A methionine lay at the centre of the binding site, amid aliphatic helix residues bordered by arginines. The target was an HTH arsR-type domain-containing protein from Alphaproteobacteria, and the binder was an 81-residue helical minibinder. All structures and changes in binding described here were computed, not measured.

Target sequence: MKLEQAAKQLEALGNPTRLKLYRILVRAGEAGKPVGTLQENLGIAASTLSHHLHRLILTGLVSQERQATTLICRANYPIMRDLVGFLADECCADAASNPAAGEAAA

Starting design, the first lead: SKRFQDEVELIEELIALAKSIKGLKEKKLMLLFAQLFADFVLIEMQKAQAAGKGDFSGLIQRTKENLAEIQRLIDEVEAAQ

The two are predicted to dock like this:
């Protein structure tokens, strides 16, 4: 994963509503959640939810699928896996090997 | 594995960072990040263990304890608002 991609994904998640929204989808797993259920859980206007979902979809973190009259939203687990792995590599390279020493040596 | 160990340590560092934040809105945002990442990592470890890819029960327990601490801290922030 590239730093620019991770930065856009973190920017999209940098909002309390989008963090709560994404957590609902992560916990839902492959089944995902209907948009109507997300709206009820979050207690927000439909246009506001659509805006938040669109921002997450643009980064690849969320996908939507139409199933008859229902839109199903899902977390993209491979993309989230890559994001978490990217952050953990930066964090634990610093903590494990020499974050302050590496910075000083550079 | 080392990957899950690193990810659980990231969660613990996010919790420590959140505790140092003085602004309630910023503290809550960081706790919500930590909560999301902890839930994701927990689910991934449980899947990997069920698939026979290793024994992650120690890391799973640590992450469940981290989630309980994160929720306690969120409740404290919300009570203070």
């Amino acid at each position: 994963m590239k730093l620019e991609q991770a930065a856009k994904q973190l920017e999209a998640l940098g909002n309390p509503t989008r963090l709560k929204l994404y957590r609902i989808l992560v916990r839902a797993g492959e089944a995902g959640k209907p948009v109507g259920t997300l709206q009820e859980n979050l207690g927000i206007a439909a246009s506001t939810l659509s805006h938040h979902l669109h921002r997450l979809i643009l980064t690849g973190l969320v996908s939507q699928e139409r199933q008859a009259t229902t839109l199903i939203c899902r977390a993209n687990y491979p993309i989230m896996r890559d994001l978490v792995g990217f952050l953990a590599d930066e964090c634990c390279a610093d903590a494990a090997s020499n974050p302050a020493a590496g910075e000083a040596a550079a | 594995s080392k990957r899950f160990q690193d990810e659980v340590e990231l969660i613990e560092e996010l919790i420590a960072l959140a505790k140092s934040i003085k602004g309630l809105k910023e503290k809550k945002l960081m706790l919500l990040f930590a909560q999301l990442f902890a839930d994701f990592v927990l689910i991934e470890m449980q899947k990997a263990q069920a698939a026979g890819k290793g024994d992650f029960s120690g890391l799973i327990q640590r992450t469940k304890e981290n989630l309980a601490e994160i929720q306690r801290l969120i409740d404290e922030v919300e009570a203070a608002q």

## Variant 1: position 40

The change was F to W at binder position 40, where the helix 2 phenylalanine had touched target V26, Y77, M80, R81 and V84. With tryptophan, the design ended up binding far worse in the prediction. The ring exchanged R81 and V84 for target Y22, A75 and N76, and the binder shifted, suggesting that the indole was too bulky.

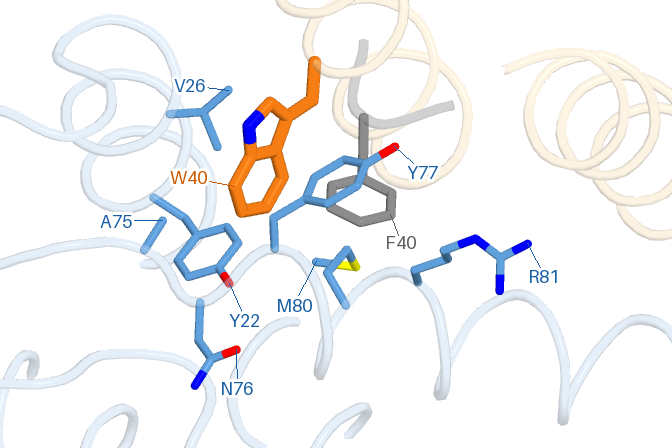
F to W at position 40 (old side chain gray, new orange), with target Y22, Y77 and M80 in blue. Only one of the repeated predictions is pictured each time, with dashes for its possible hydrogen bonds; some don't hold up in repeat predictions, and the text doesn't count them.

## Variant 2: position 6

D to Y at position 6 replaced a helix 1 aspartate lying against target C92 and near the like-charged D89. The model indicated greatly impaired binding. No reliable placement of the binder emerged, leaving the cause unclear.

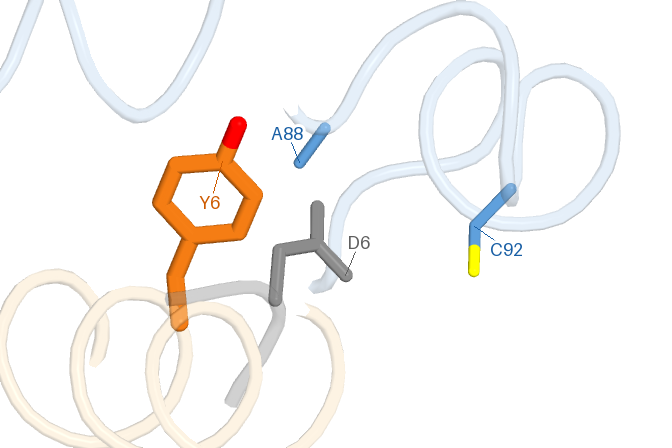
D to Y at position 6, with target A88 and C92.

## Variant 3: position 4

F to G at position 4 removed a helix 1 ring that made no steady target contact. The computed verdict was strongly destabilizing for binding. Glycine made no steady contact either, yet the binder moved, perhaps because its own helix had loosened.

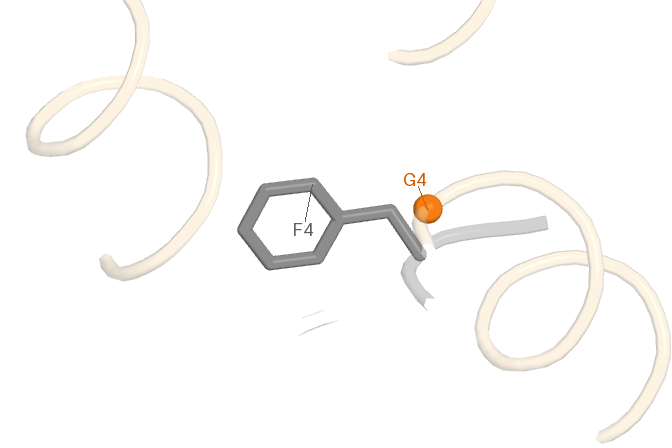
F to G at position 4, with the old binder laid onto the new pose and no target residue nearby.

## Variant 4: positions 9 and 13

E to N at positions 9 and 13 altered two helix 1 glutamates, the first grazing target C92 and the second resting on C91. The pair rendered the binder more potent in predicted binding, and this variant became the current lead. Binder N13 retained C91, while N9 had no steady contact. Less negative charge near the target's acidic D89 may have helped, although neither change was tested alone.

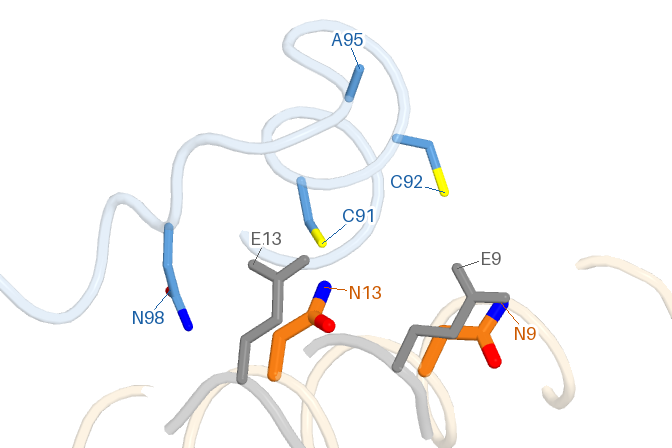
E to N at positions 9 and 13, with target C91 and C92.

## Variant 5: positions 10 and 36

L to K at position 10 accompanied L to F at position 36. Binder L10 had touched target L87 and A88, and binder L36 had nestled among target L13, L19, Y22, R23, V26 and M80. Put simply, the variant was expected to stick far less tightly than the current lead. Its placement was uncertain; a buried charge, an oversized ring or both could have been responsible.

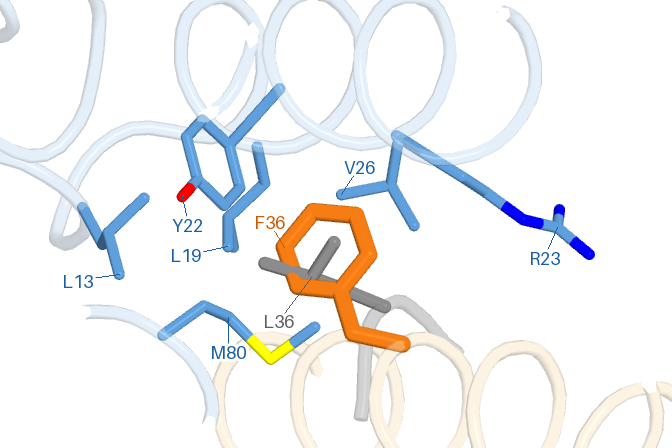
L to F at position 36, with target L19, Y22 and M80.

## Variant 6: positions 32 and 33

L to G at position 32 and F to V at position 33 shortened helix 2 neighbours. Both had touched target L19, the leucine also reaching P16 and the phenylalanine L13 and G14. Checked in silico, the pair looked like a downgrade. Binder G32 had no steady contact, V33 only brushed the target, and the pose shifted, probably reflecting lost hydrophobic packing.

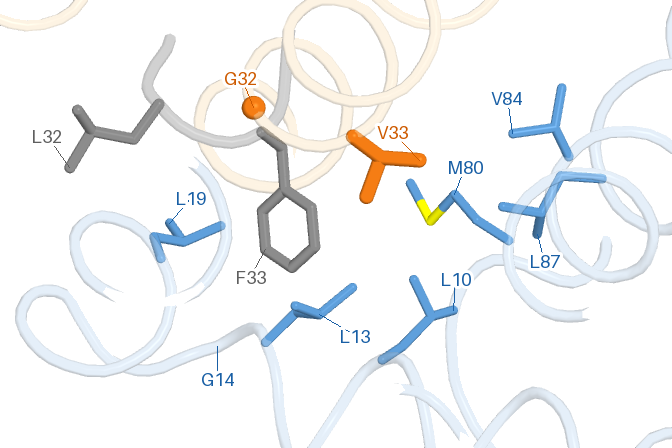
L to G at position 32 and F to V at position 33, with target L13, G14 and L19.

## Variant 7: positions 37 and 43

F to Y at position 37 came with I to K at position 43. The phenylalanine had contacted target M80, V84 and L87, and the isoleucine target V26. The binder ended up with much worse predicted binding. It could not be placed confidently, possibly because polar groups suited these nonpolar surfaces poorly.

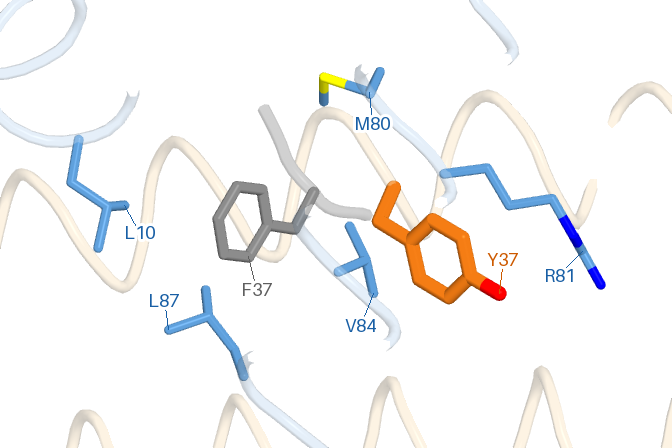
F to Y at position 37, with target M80, V84 and L87.

## Variant 8: positions 33 and 41

F to V at position 33 was paired with V to L at position 41. The ring had touched target L13, G14 and L19, while binder V41 had skimmed target V84. Modelling indicated severely impaired binding. Both new residues made only glancing contacts and the binder shifted. The resemblance to variant 6 implicated the missing ring without isolating it.

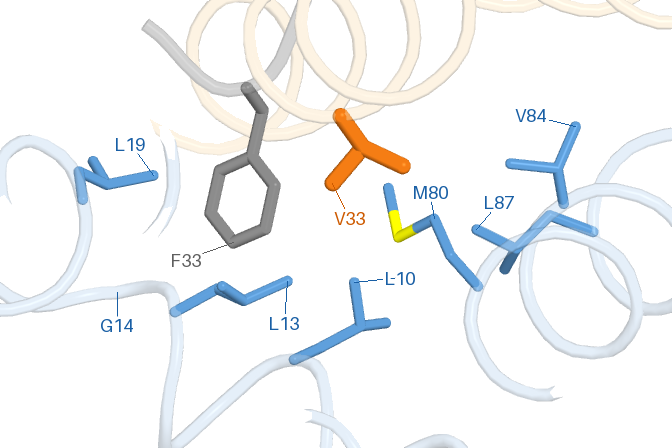
F to V at position 33, with target L13, L19 and L87.

## Variant 9: positions 10 and 43

L to M at position 10 and I to N at position 43 replaced a leucine against target L87 and A88 and an isoleucine against target V26. The combination was computed to be highly destabilizing for binding. No dependable pose resulted, so a need for branched hydrophobic residues at either position remained an inference.

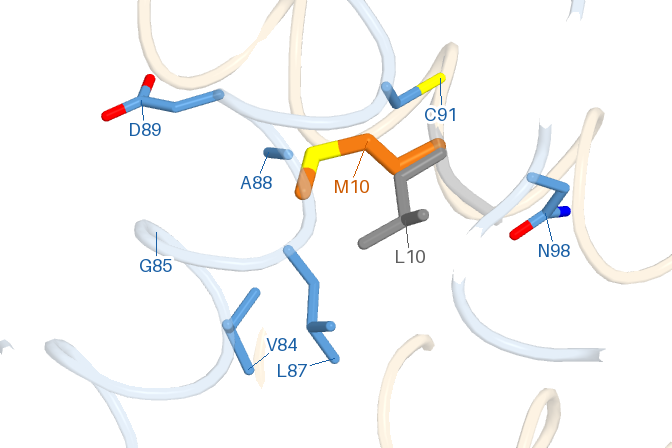
L to M at position 10, laid onto the earlier design's pose, with target L87, A88 and C91.

## Variant 10: position 37

F to V at position 37 removed the ring lying against target M80, V84 and L87. This rendered the binder more potent in modelled binding, and it became the current lead, retaining both asparagines. Valine touched only V84, while binder F33 moved from target L13 and G14 to target L10 and L87. The smaller residue plausibly gave that neighbouring ring room to settle.

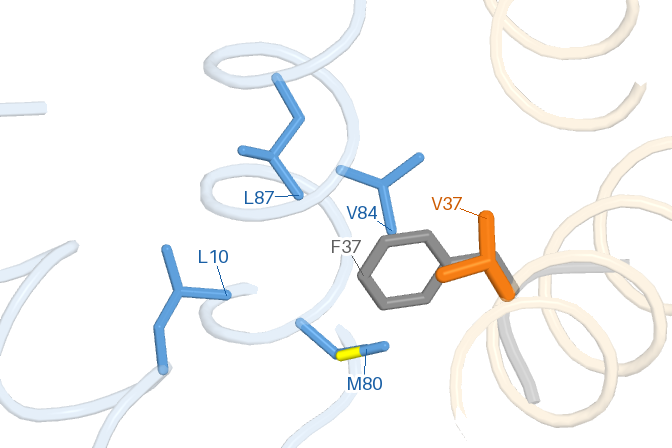
F to V at position 37, with target L10, M80, V84 and L87.

## Variant 11: position 40

F to I at position 40 replaced the ring spanning target V26, Y77, M80, R81 and V84. In short, the binder was predicted to hold far less tightly than the current lead. Isoleucine missed Y77 and R81, and binder L36 and V37 also lost contacts. Together with the tryptophan result, this suggested a pocket fitted to phenylalanine.

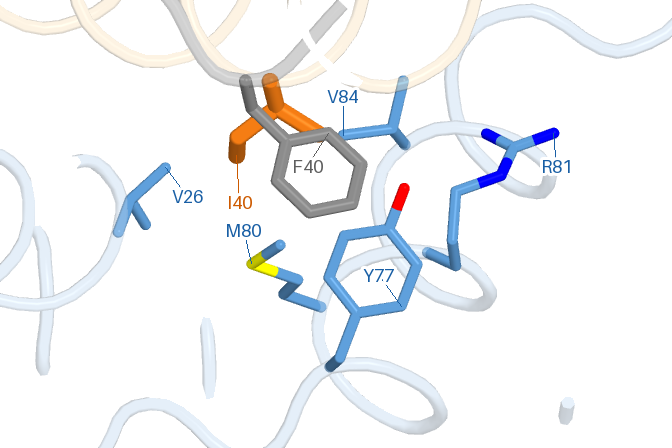
F to I at position 40, with target V26, Y77, M80 and R81.

## Variant 12: positions 29 and 32

L to T at position 29 and L to V at position 32 trimmed leucines that together covered target G14, N15, P16, L19 and K20. In silico, this appeared a step down. Threonine only grazed P16 and L19, and valine kept just L19, so the shorter side chains probably lacked the necessary reach.

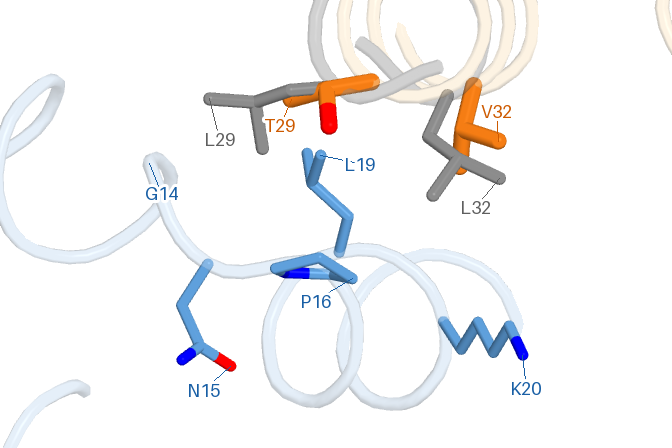
L to T at position 29 and L to V at position 32, with target P16, L19 and K20.

## Variant 13: positions 6 and 47

D to K at position 6 was combined with K to Q at position 47. The aspartate had adjoined target D89 and C92, and the original lysine had scarcely reached target Y77. Predicted binding ended up about as before, and the current lead stayed. Binder K6 merely brushed target A88 and D89, and Q47 had no steady contact; the charge reversal apparently produced no firm ion pair.

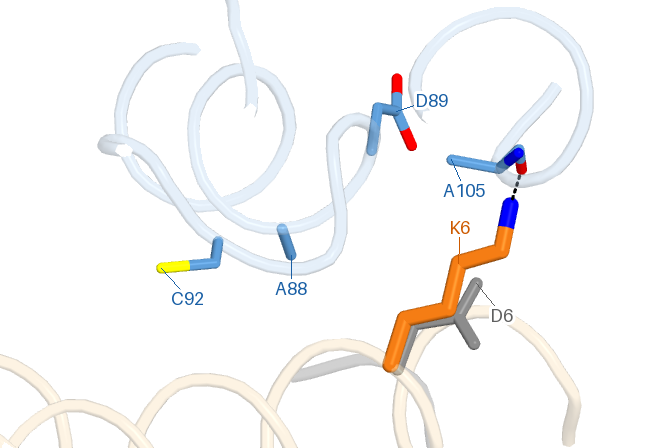
D to K at position 6, with target A88, D89 and C92.

## Variant 14: position 33

F to H at position 33 altered the ring now resting on target L10, L19 and L87. The model reported impaired binding. Histidine kept L19 and formed a hydrogen bond to the backbone of target L13, which presumably failed to repay the lost nonpolar contact.

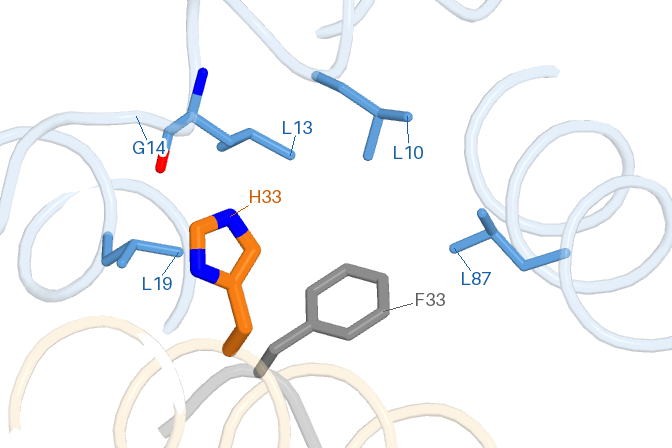
F to H at position 33, with target L10, L13, L19 and L87.

## Variant 15: positions 44 and 62

E to D at position 44 shortened the salt-bridge partner of target R81, while R to E at position 62 altered a helix 3 residue without steady target contact. The computed verdict was roughly neutral, and neither change was kept. Aspartate preserved the bridge, suggesting that charge mattered more than length.

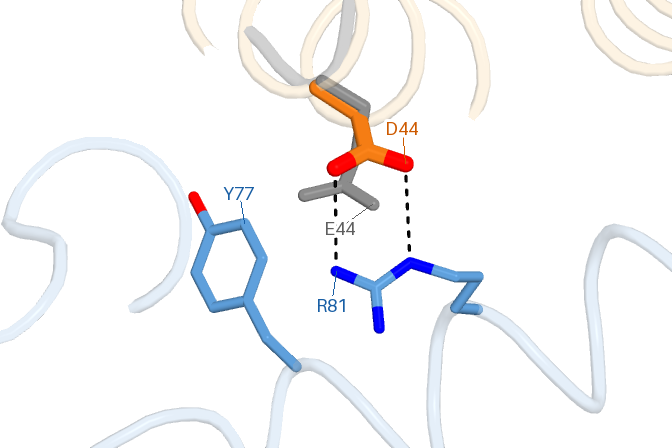
E to D at position 44, with target Y77 and R81.

## Variant 16: position 28

K to R at position 28 exchanged a helix 2 lysine close to target K20. It left the binder about equally potent in predicted binding and was not retained. Arginine still faced K20 with a like charge, so any repulsion probably persisted.

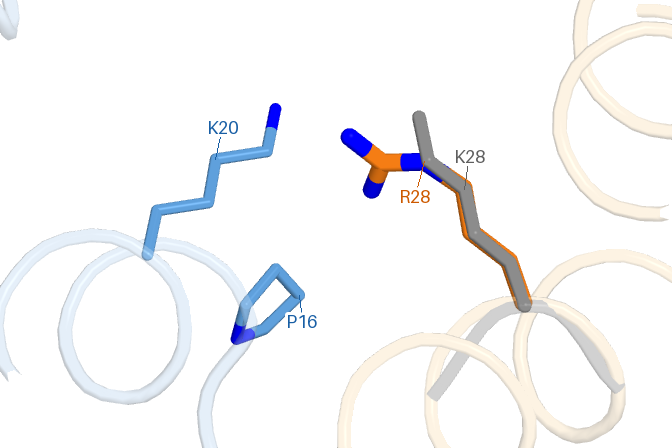
K to R at position 28, with target P16 and K20.

## The resulting design

The best design was variant 10, carrying E to N at positions 9 and 13 and F to V at position 37. Its predicted binding was far better than that of the starting design, and its interface was modelled with confidence.

Final sequence: SKRFQDEVNLIENLIALAKSIKGLKEKKLMLLFAQLVADFVLIEMQKAQAAGKGDFSGLIQRTKENLAEIQRLIDEVEAAQ

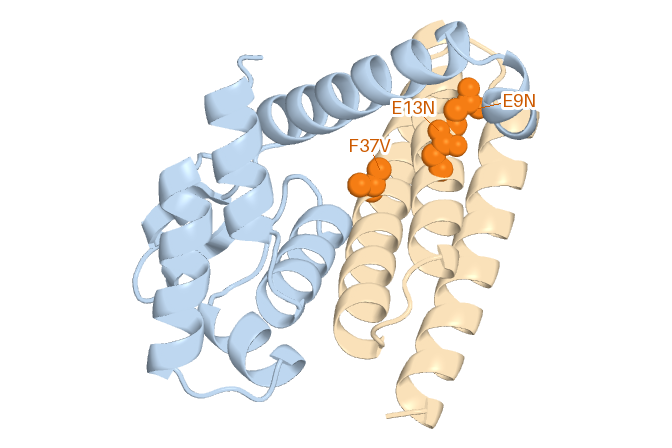
The final complex, with the target pale blue, the binder pale orange and side chains differing from the start as orange spheres.

The predictions favored a hydrophobic face on binder helix 2: phenylalanine at 40 against target M80, phenylalanine at 33 with a small valine at 37, and, judging from paired changes, leucines at 29, 32 and 36 and isoleucine at 43. On helix 1, paired changes also favored leucine at 10 and asparagines over glutamates at 9 and 13. At the rim, binder D39, which was never varied, paired with target R23 and R27, and either acid at 44 paired with target R81. The predictions argued against resizing the ring at 40, a small or polar residue at 33, shortening the leucines at 29 and 32 together, tyrosine at 6, and glycine at 4, even though that position lay outside the interface.